A helical minibinder against an Imm6 family immunity protein

The target was an Imm6 family immunity protein from Bacillus haynesii, or possibly one domain of it. Its binding site lay mostly on helices, with a loop alongside, and mixed aromatic and aliphatic side chains with charged ones. The binder had 79 residues and two helices. All structures and outcomes described here came from computation, and none from experiment.

Target sequence: MDNIFLDNLKDEVKVGFVLTVAERVFSVISKDDERYPEGREALNKSWLWVESYAVTGDDLYELIDDNADFTGISEFAEEEEDLNIARLWSLLVDAVAYTSWEAYKKRKSKIFTTSVRGY

Starting binder sequence: MAKALKLTEEALEKAQKSNKRFTKLFDKLKKAEAAYEKSDDDDDESEALEKKIDKLEEQLEEVAEEFVDRAAEALKELQ

Folding the sequences together gives this model.
């Protein structure tokens, strides 16, 4: 019974849960909505981290960062007048933010483990 | 009805504040880590930055749990 495997699986399971909810929420948004491609990209990059770690937490955070030149889905949540739709976009922001945080923690945990033995 | 609508507005406002707090804290964390990487390991600034980073990580973990809670709440509403 390896705690390292259980810890890694547990973190990715929580991200998977949050992203699954985000996918359910995003399915309400029409593919004809001009905002759809940016929501789709944000979720795709989040799943890419879950599946293969092919993106970084910084890459994911840039999708929601208020100081970036383009903040896409965060602006969609803030600009939407229908509170129910605004909430759906806000849940997408939550999901990407959570994934970026878990990606940060995973990278930092790996560094501490490998640093003890040398890189 | 008014109560159901009001609860939706309150939930959205809380989520938006939570998201803004996350980005503020994560921006501070990124800046502190960049400064830490440039600092000398042996000075007081490096030690202060380590302590600041630890505090920011603790605060970010608290905010991150709110994201999971909101996802669980949304799932119940969508079913």

Each trial made substitutions in the working design, the best binder up to that point, and was judged against it.

1. Serine in place of Leu12 and proline in place of Arg70 were expected to lower affinity sharply. Ser12 still reached target Arg87 but no longer Ala86, and Pro70 gave up the salt bridge to target Asp94. Proline lacks a backbone amide hydrogen and may also have strained the second helix.

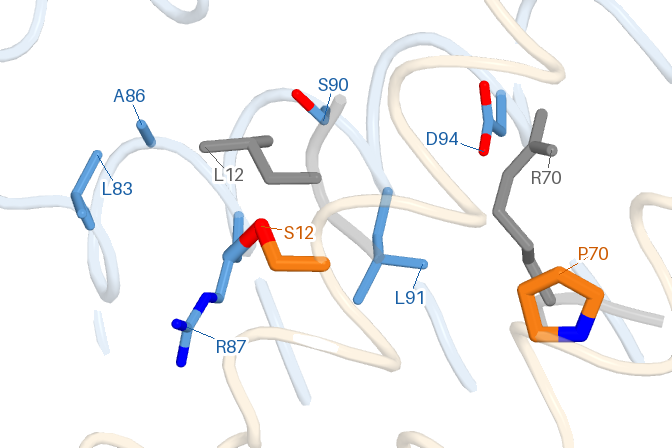
Ser12 and Pro70 near target Ala86, Arg87 and Asp94, with old side chains gray, new ones orange and target residues blue. Only one of the repeated predictions is pictured each time, with dashes for its possible hydrogen bonds; a bond that most other predictions lack is treated as absent in the text.

2. Owing to leucine in place of Phe26, lysine in place of Glu61 and threonine in place of Glu77, the modelled complex weakened greatly. No reliable binding arrangement emerged. Phe26 had rested against target Tyr61, Trp101 and Tyr104, while the glutamates had paired with target Lys105 and Arg87. Removing aromatic bulk and charge pairing together may have cost too much.

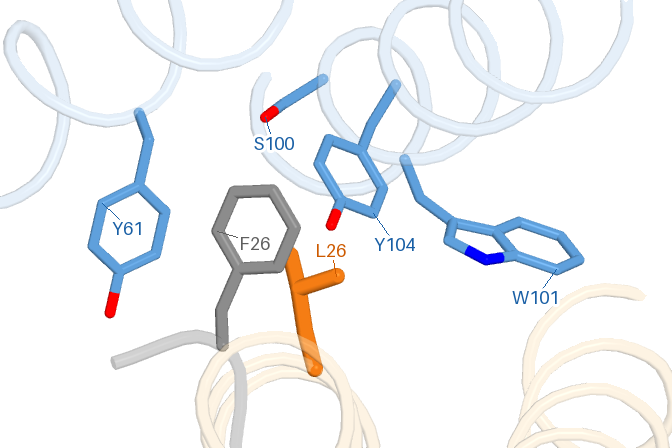
Leucine in place of Phe26, with target Tyr61, Trp101 and Tyr104.

3. For lysine in place of Glu9, valine in place of Ala72 and serine in place of Leu78, the predicted effect on binding was negligible. Lys9 and Val72 kept their predecessors' contacts with target Leu83 and Phe17, while Ser78 lost a backbone hydrogen bond to target Arg24. These outlying positions appeared tolerant.

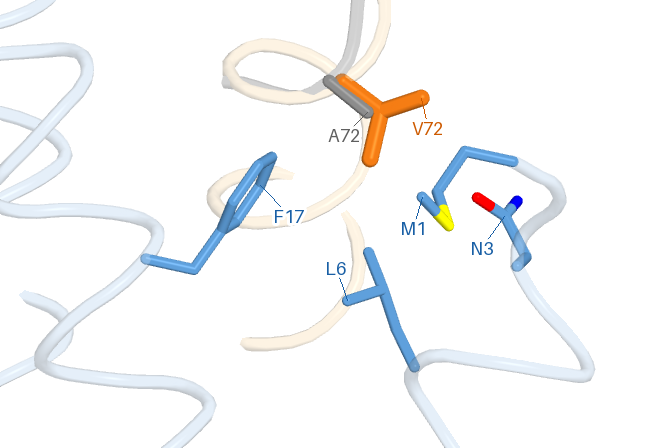
Valine in place of Ala72, with target Phe17.

4. Against the target, the variant with tyrosine in place of Thr8, methionine in place of Val68 and valine in place of Ala71 was predicted to perform worse than the working design. Position 8 shifted from target Leu83 to Asn84. Met68 added target Phe17 and Val18 to its contact with Tyr98, and Val71 stayed on target Val18 and Val21, but binder Ala72 left Phe17. The added bulk may have unsettled the helix's fit.

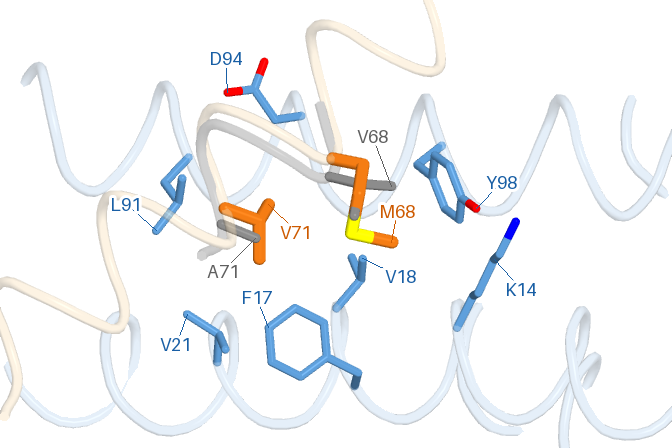
Met68 and Val71, with target Phe17, Val18, Val21 and Tyr98.

5. Methionine in place of both Ala71 and Leu78 likely made the binder neither tighter nor looser, by the prediction. Met71 extended beyond target Val18 and Val21 to Leu91, Asp94 and Ala95. Met78 traded the hydrogen bond to target Arg24 for side-chain contact there and with Val25. Flexible chains evidently found room, although binder Ala72 again left target Phe17.

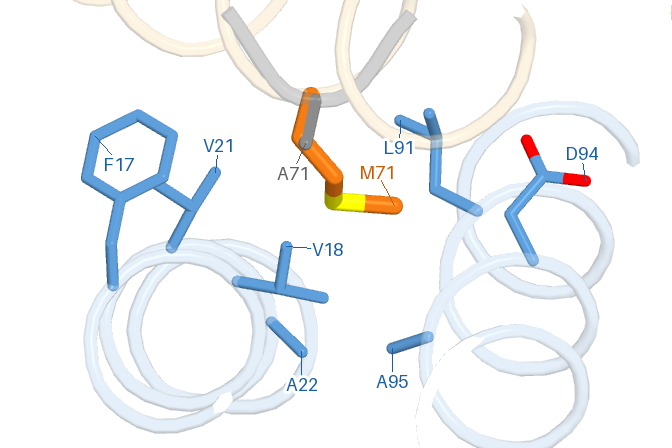
Methionine in place of Ala71, with target Val18, Val21 and Leu91.

6. Alanine in place of Glu33 and Glu73, with asparagine in place of Glu77, was computed to be probably neutral. Glu33 had hydrogen-bonded to target Tyr104 and paired with Lys108, while Glu77 had paired with target Arg87, which Glu73 only grazed. No replacement held a lasting contact. Salt bridges near water often contribute little, which could explain the tolerance.

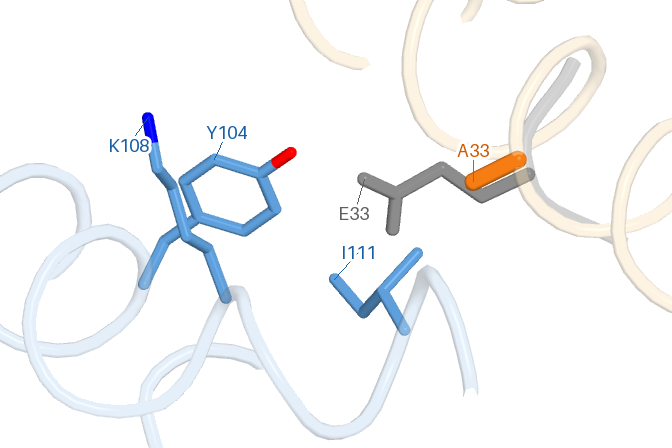
Alanine in place of Glu33, with target Tyr104 and Lys108.

7. Asparagine in place of Leu5, isoleucine in place of Leu12 and proline in place of Leu29 were expected to lower affinity greatly. The binder could no longer be placed with confidence. Leu5 had brushed target Leu83, Leu12 had met Ala86 and Arg87, and Leu29 had covered Trp101 and Tyr104. Proline within the first helix was a plausible cause, though it was not tested alone.

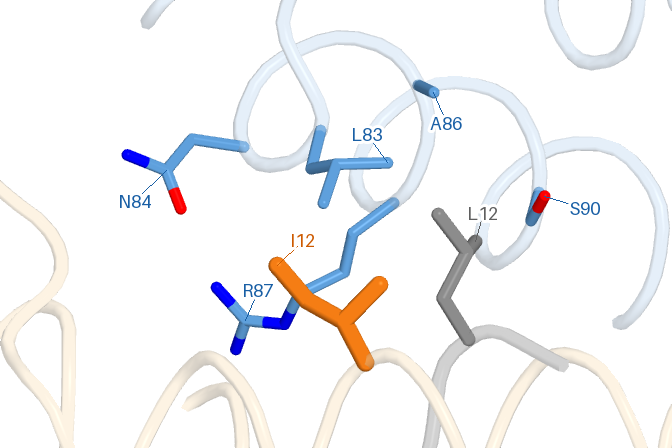
Isoleucine in place of Leu12, with target Ala86 and Arg87.

8. With valine in place of Phe22 and methionine in place of Ala64, the modelled complex weakened severely. Phe22 had nestled among target Tyr61, Ile64, Ala97 and Trp101, whereas valine scarcely reached Ala97. Met64 added Ala97 to its contacts with target Tyr98 and Trp101, but binder Asp27 lost its hydrogen bond to target Tyr61. Methionine apparently could not make up for the missing ring.

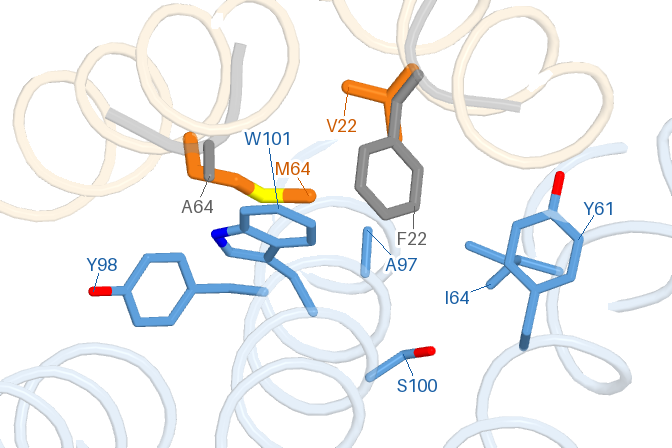
Val22 and Met64, with target Tyr61, Ile64, Ala97 and Trp101.

9. Glutamate in place of Asp27, with aspartate in place of Glu57 and Glu73, had little predicted effect on binding. Glu27 kept the hydrogen bond to target Tyr61 and remained near the like charge of target Asp65. The shorter Asp57 retained the salt bridge to target Lys108 but lost Trp101 and Tyr104, and Asp73 made no lasting contact. Keeping every charge may have limited the disturbance.

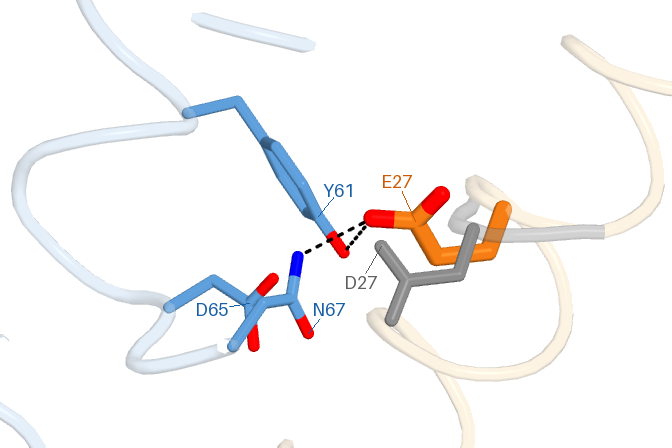
Glutamate in place of Asp27, with target Tyr61 and Asp65.

10. The variant with glutamine in place of Leu12 and tyrosine in place of Phe26 was predicted to perform better, and it became the working design. Gln12 hydrogen-bonded to target Ser90 and the backbone of Ala86, where leucine had offered only nonpolar contact. Tyr26 stayed against target Tyr61 and exchanged contact with Trp101 and Tyr104 for a hydrogen bond to Asp58. Both seemed to supply partners for polar target groups, but their contributions were not separated.

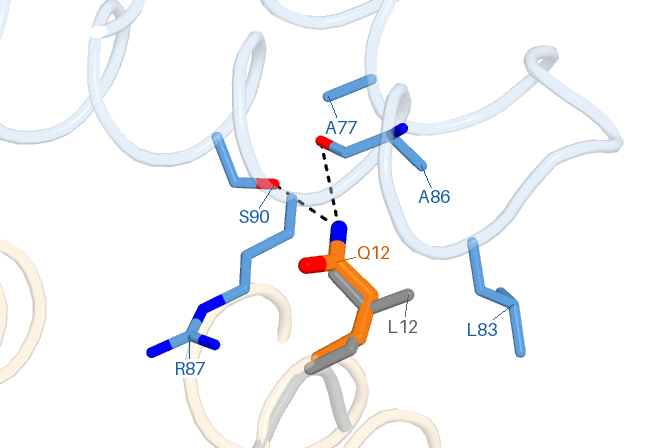
Glutamine in place of Leu12, with target Ala86, Arg87 and Ser90.

11. Phenylalanine in place of Tyr26, valine in place of Glu57 and lysine in place of Glu77 likely made a looser binder, as modelled. Phe26 regained target Trp101 and Tyr104 but could not hydrogen-bond to Asp58. Val57 kept only target Trp101, losing Tyr104 and Lys108, and Lys77 no longer paired with target Arg87. The combined polar losses probably outweighed the recovered ring contacts.

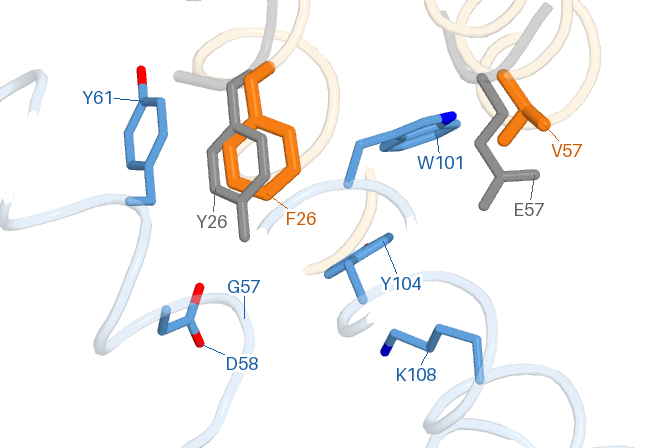
Phe26 and Val57, with target Asp58, Tyr61, Trp101 and Lys108.

12. Phenylalanine in place of Asn19, with glutamate in place of Asp27 and Ala74, was probably a neutral change in predicted binding. Phe19 lost the hydrogen bond to target Asp94 but added Ile64 and Ser74 to its contact with Val93. Glu74 reached past target Leu91 to Val21 and Val25 and paired with Arg87, while Glu27 behaved like aspartate. Binder Gln16 and Phe22 also lost contacts, so gains and losses may have cancelled.

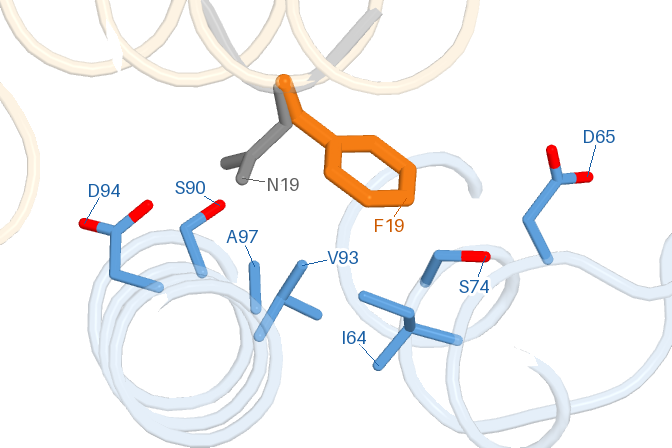
Phenylalanine in place of Asn19, with target Ile64, Val93 and Asp94.

13. Aspartate in place of Glu57, arginine in place of Ala72 and leucine in place of Ala74 were expected to lower affinity. Asp57 again kept only target Lys108, Arg72 stayed on target Phe17, and Leu74 added target Val25 to Leu91. Since Asp57 had been tolerated in trial 9, the contacts offered no clear explanation.

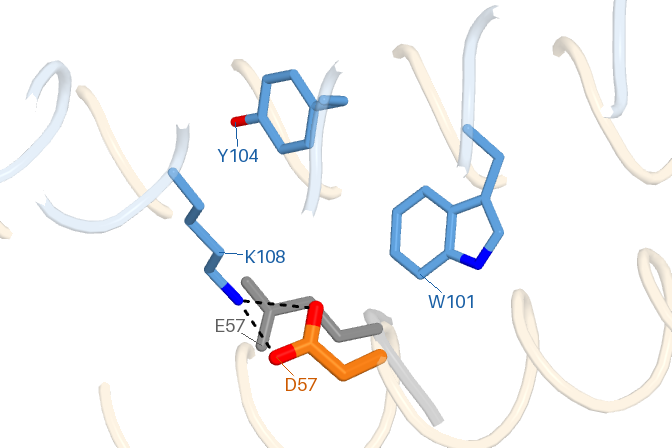
Aspartate in place of Glu57, with target Trp101, Tyr104 and Lys108.

14. With arginine in place of Asn19, aspartate in place of Glu33 and glycine in place of Ala71, the modelled complex held about as well as before. Arg19 kept target Val93 but not the bond to Asp94, and Gly71 drew back from target Val18 and Val21. Asp33 still bonded to target Tyr104 and gained Lys108. Binder Gln12 lost its bond to target Ser90, a loss perhaps offset by new bonds from binder Tyr26 to the target backbone.

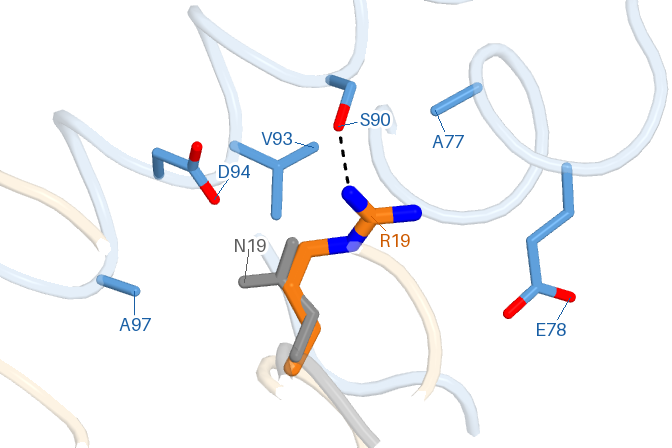
Arginine in place of Asn19, with target Val93 and Asp94.

15. For tyrosine in place of Lys20, valine in place of Phe22 and arginine in place of Glu61, the predicted effect on binding was strongly unfavorable. No dependable complex was obtained. Lys20 and Glu61 had formed salt bridges with target Glu78 and Lys105, and Phe22 had filled the hydrophobic center. The result echoed trial 8, which also had Val22, and trial 2, which also made position 61 positive.

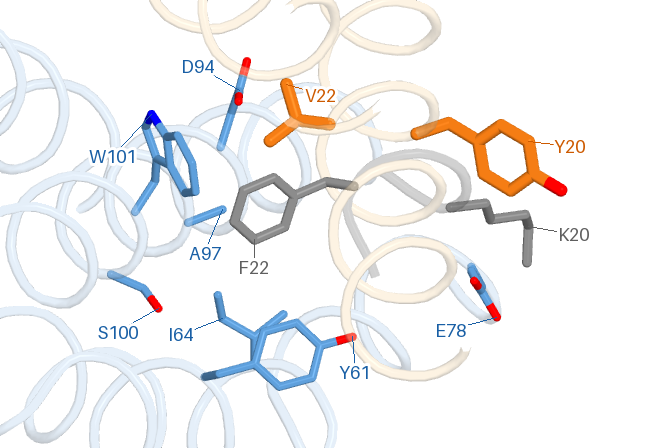
Tyr20 and Val22, with target Tyr61, Glu78 and Trp101.

16. The variant with asparagine in place of Glu65 and lysine in place of Arg70 was predicted to perform worse than the working design. Asn65 lost the salt bridge to target Lys14, while Lys70 preserved the one to target Asp94. Either the missing charge or lysine's more limited hydrogen bonding could have been responsible.

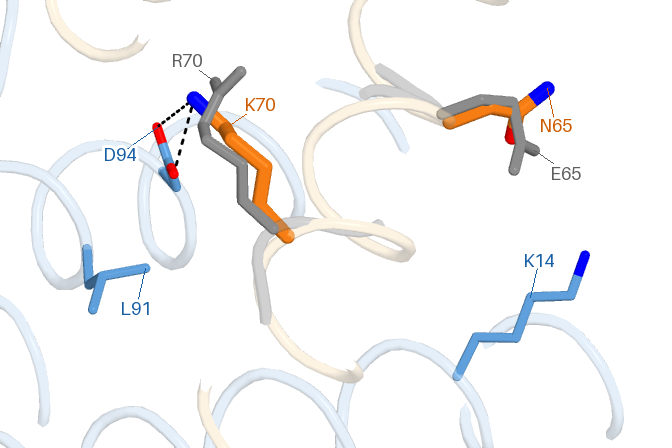
Asn65 and Lys70, with target Lys14 and Asp94.

17. Aspartate in place of Glu61, methionine in place of Phe67 and leucine in place of Val68 likely left predicted binding neither tighter nor looser. Asp61 kept the hydrogen bond to target Trp101 and the salt bridge to Lys105. Met67 covered target Asp94, Ala97 and Tyr98 as phenylalanine had, and Leu68 moved from target Tyr98 to Lys14 and Phe17. Conserving charge and hydrophobic character seemed sufficient.

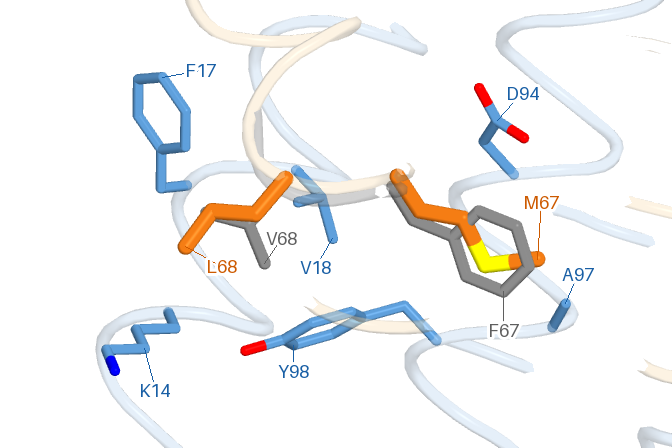
Met67 and Leu68, with target Phe17, Ala97 and Tyr98.

18. Proline in place of Ala64 and tyrosine in place of Phe67 probably made a far worse binder, by computation. Pro64 remained on target Tyr98 and Trp101, and Tyr67 kept phenylalanine's partners. However, binder Lys30 lost its salt bridge to target Asp58, and binder Glu61 its hydrogen bond to target Trp101. A distorted helix or a poorly accommodated hydroxyl could have been the cause.

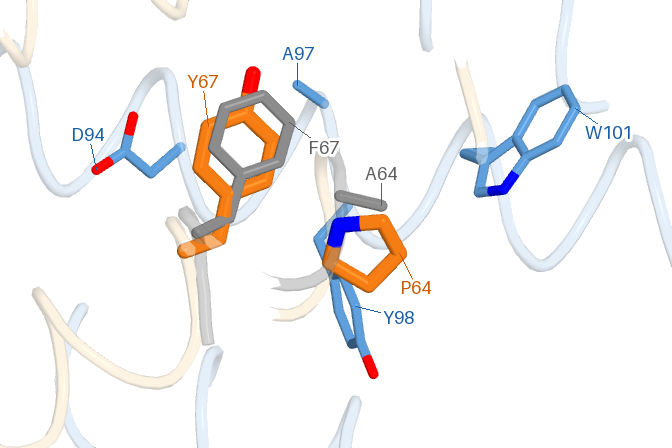
Pro64 and Tyr67, with target Ala97, Tyr98 and Trp101.

19. Threonine in place of Leu7, asparagine in place of Thr23 and histidine in place of Asp27 were expected to raise affinity, and they were carried forward. Asn23 kept its hold on target Tyr61 and added a hydrogen bond to target Asp65. His27 left Tyr61 for target Ala68, removing a negative charge from beside Asp65. Where Leu7 had made no lasting contact, Thr7 met target Leu83 and Arg87 and formed a backbone hydrogen bond with Asn84. Binder Leu5 and Lys6 also engaged that region as Thr8 and Glu9 withdrew. Relief of repulsion and the resettled loop could each have helped.

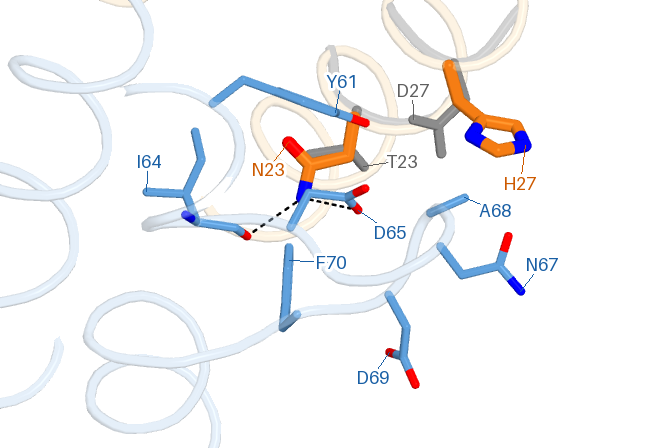
Asn23 and His27, with target Tyr61, Asp65 and Ala68.

The best design came from trial 19 and differed from the start by Thr7, Gln12, Asn23, Tyr26 and His27. It was predicted to bind better than the starting design, through a confidently modelled interface.

Final binder sequence: MAKALKTTEEAQEKAQKSNKRFNKLYHKLKKAEAAYEKSDDDDDESEALEKKIDKLEEQLEEVAEEFVDRAAEALKELQ

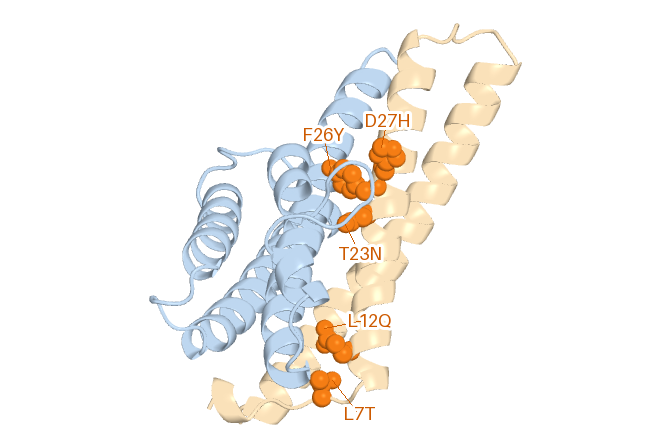
The final complex, with the target pale blue, the binder pale orange and the side chains that differ from the start as orange spheres.

The predictions favored a hydrophobic center bordered by matched polar groups, although no substitution was tested alone. The center rested on binder Phe22, against target Tyr61, Ala97 and Trp101, supported by Leu29, Leu60, a small Ala64 and phenylalanine or methionine at position 67. Around it, the favored design had Gln12 bonding to target Ser90, Tyr26 to target Asp58 and an uncharged Asn23 to target Asp65, with histidine rather than an acid at position 27 and Thr7 in the loop beside target Asn84. The predictions also supported keeping an acid at binder position 61 for target Lys105, Arg70 for target Asp94 and Glu65 near target Lys14. Binder positions 19, 33, 73 and 78 accepted varied side chains. The substitutions to avoid were those that recurred in the largest predicted losses: valine at position 22, a positive charge at position 61 and proline within either helix.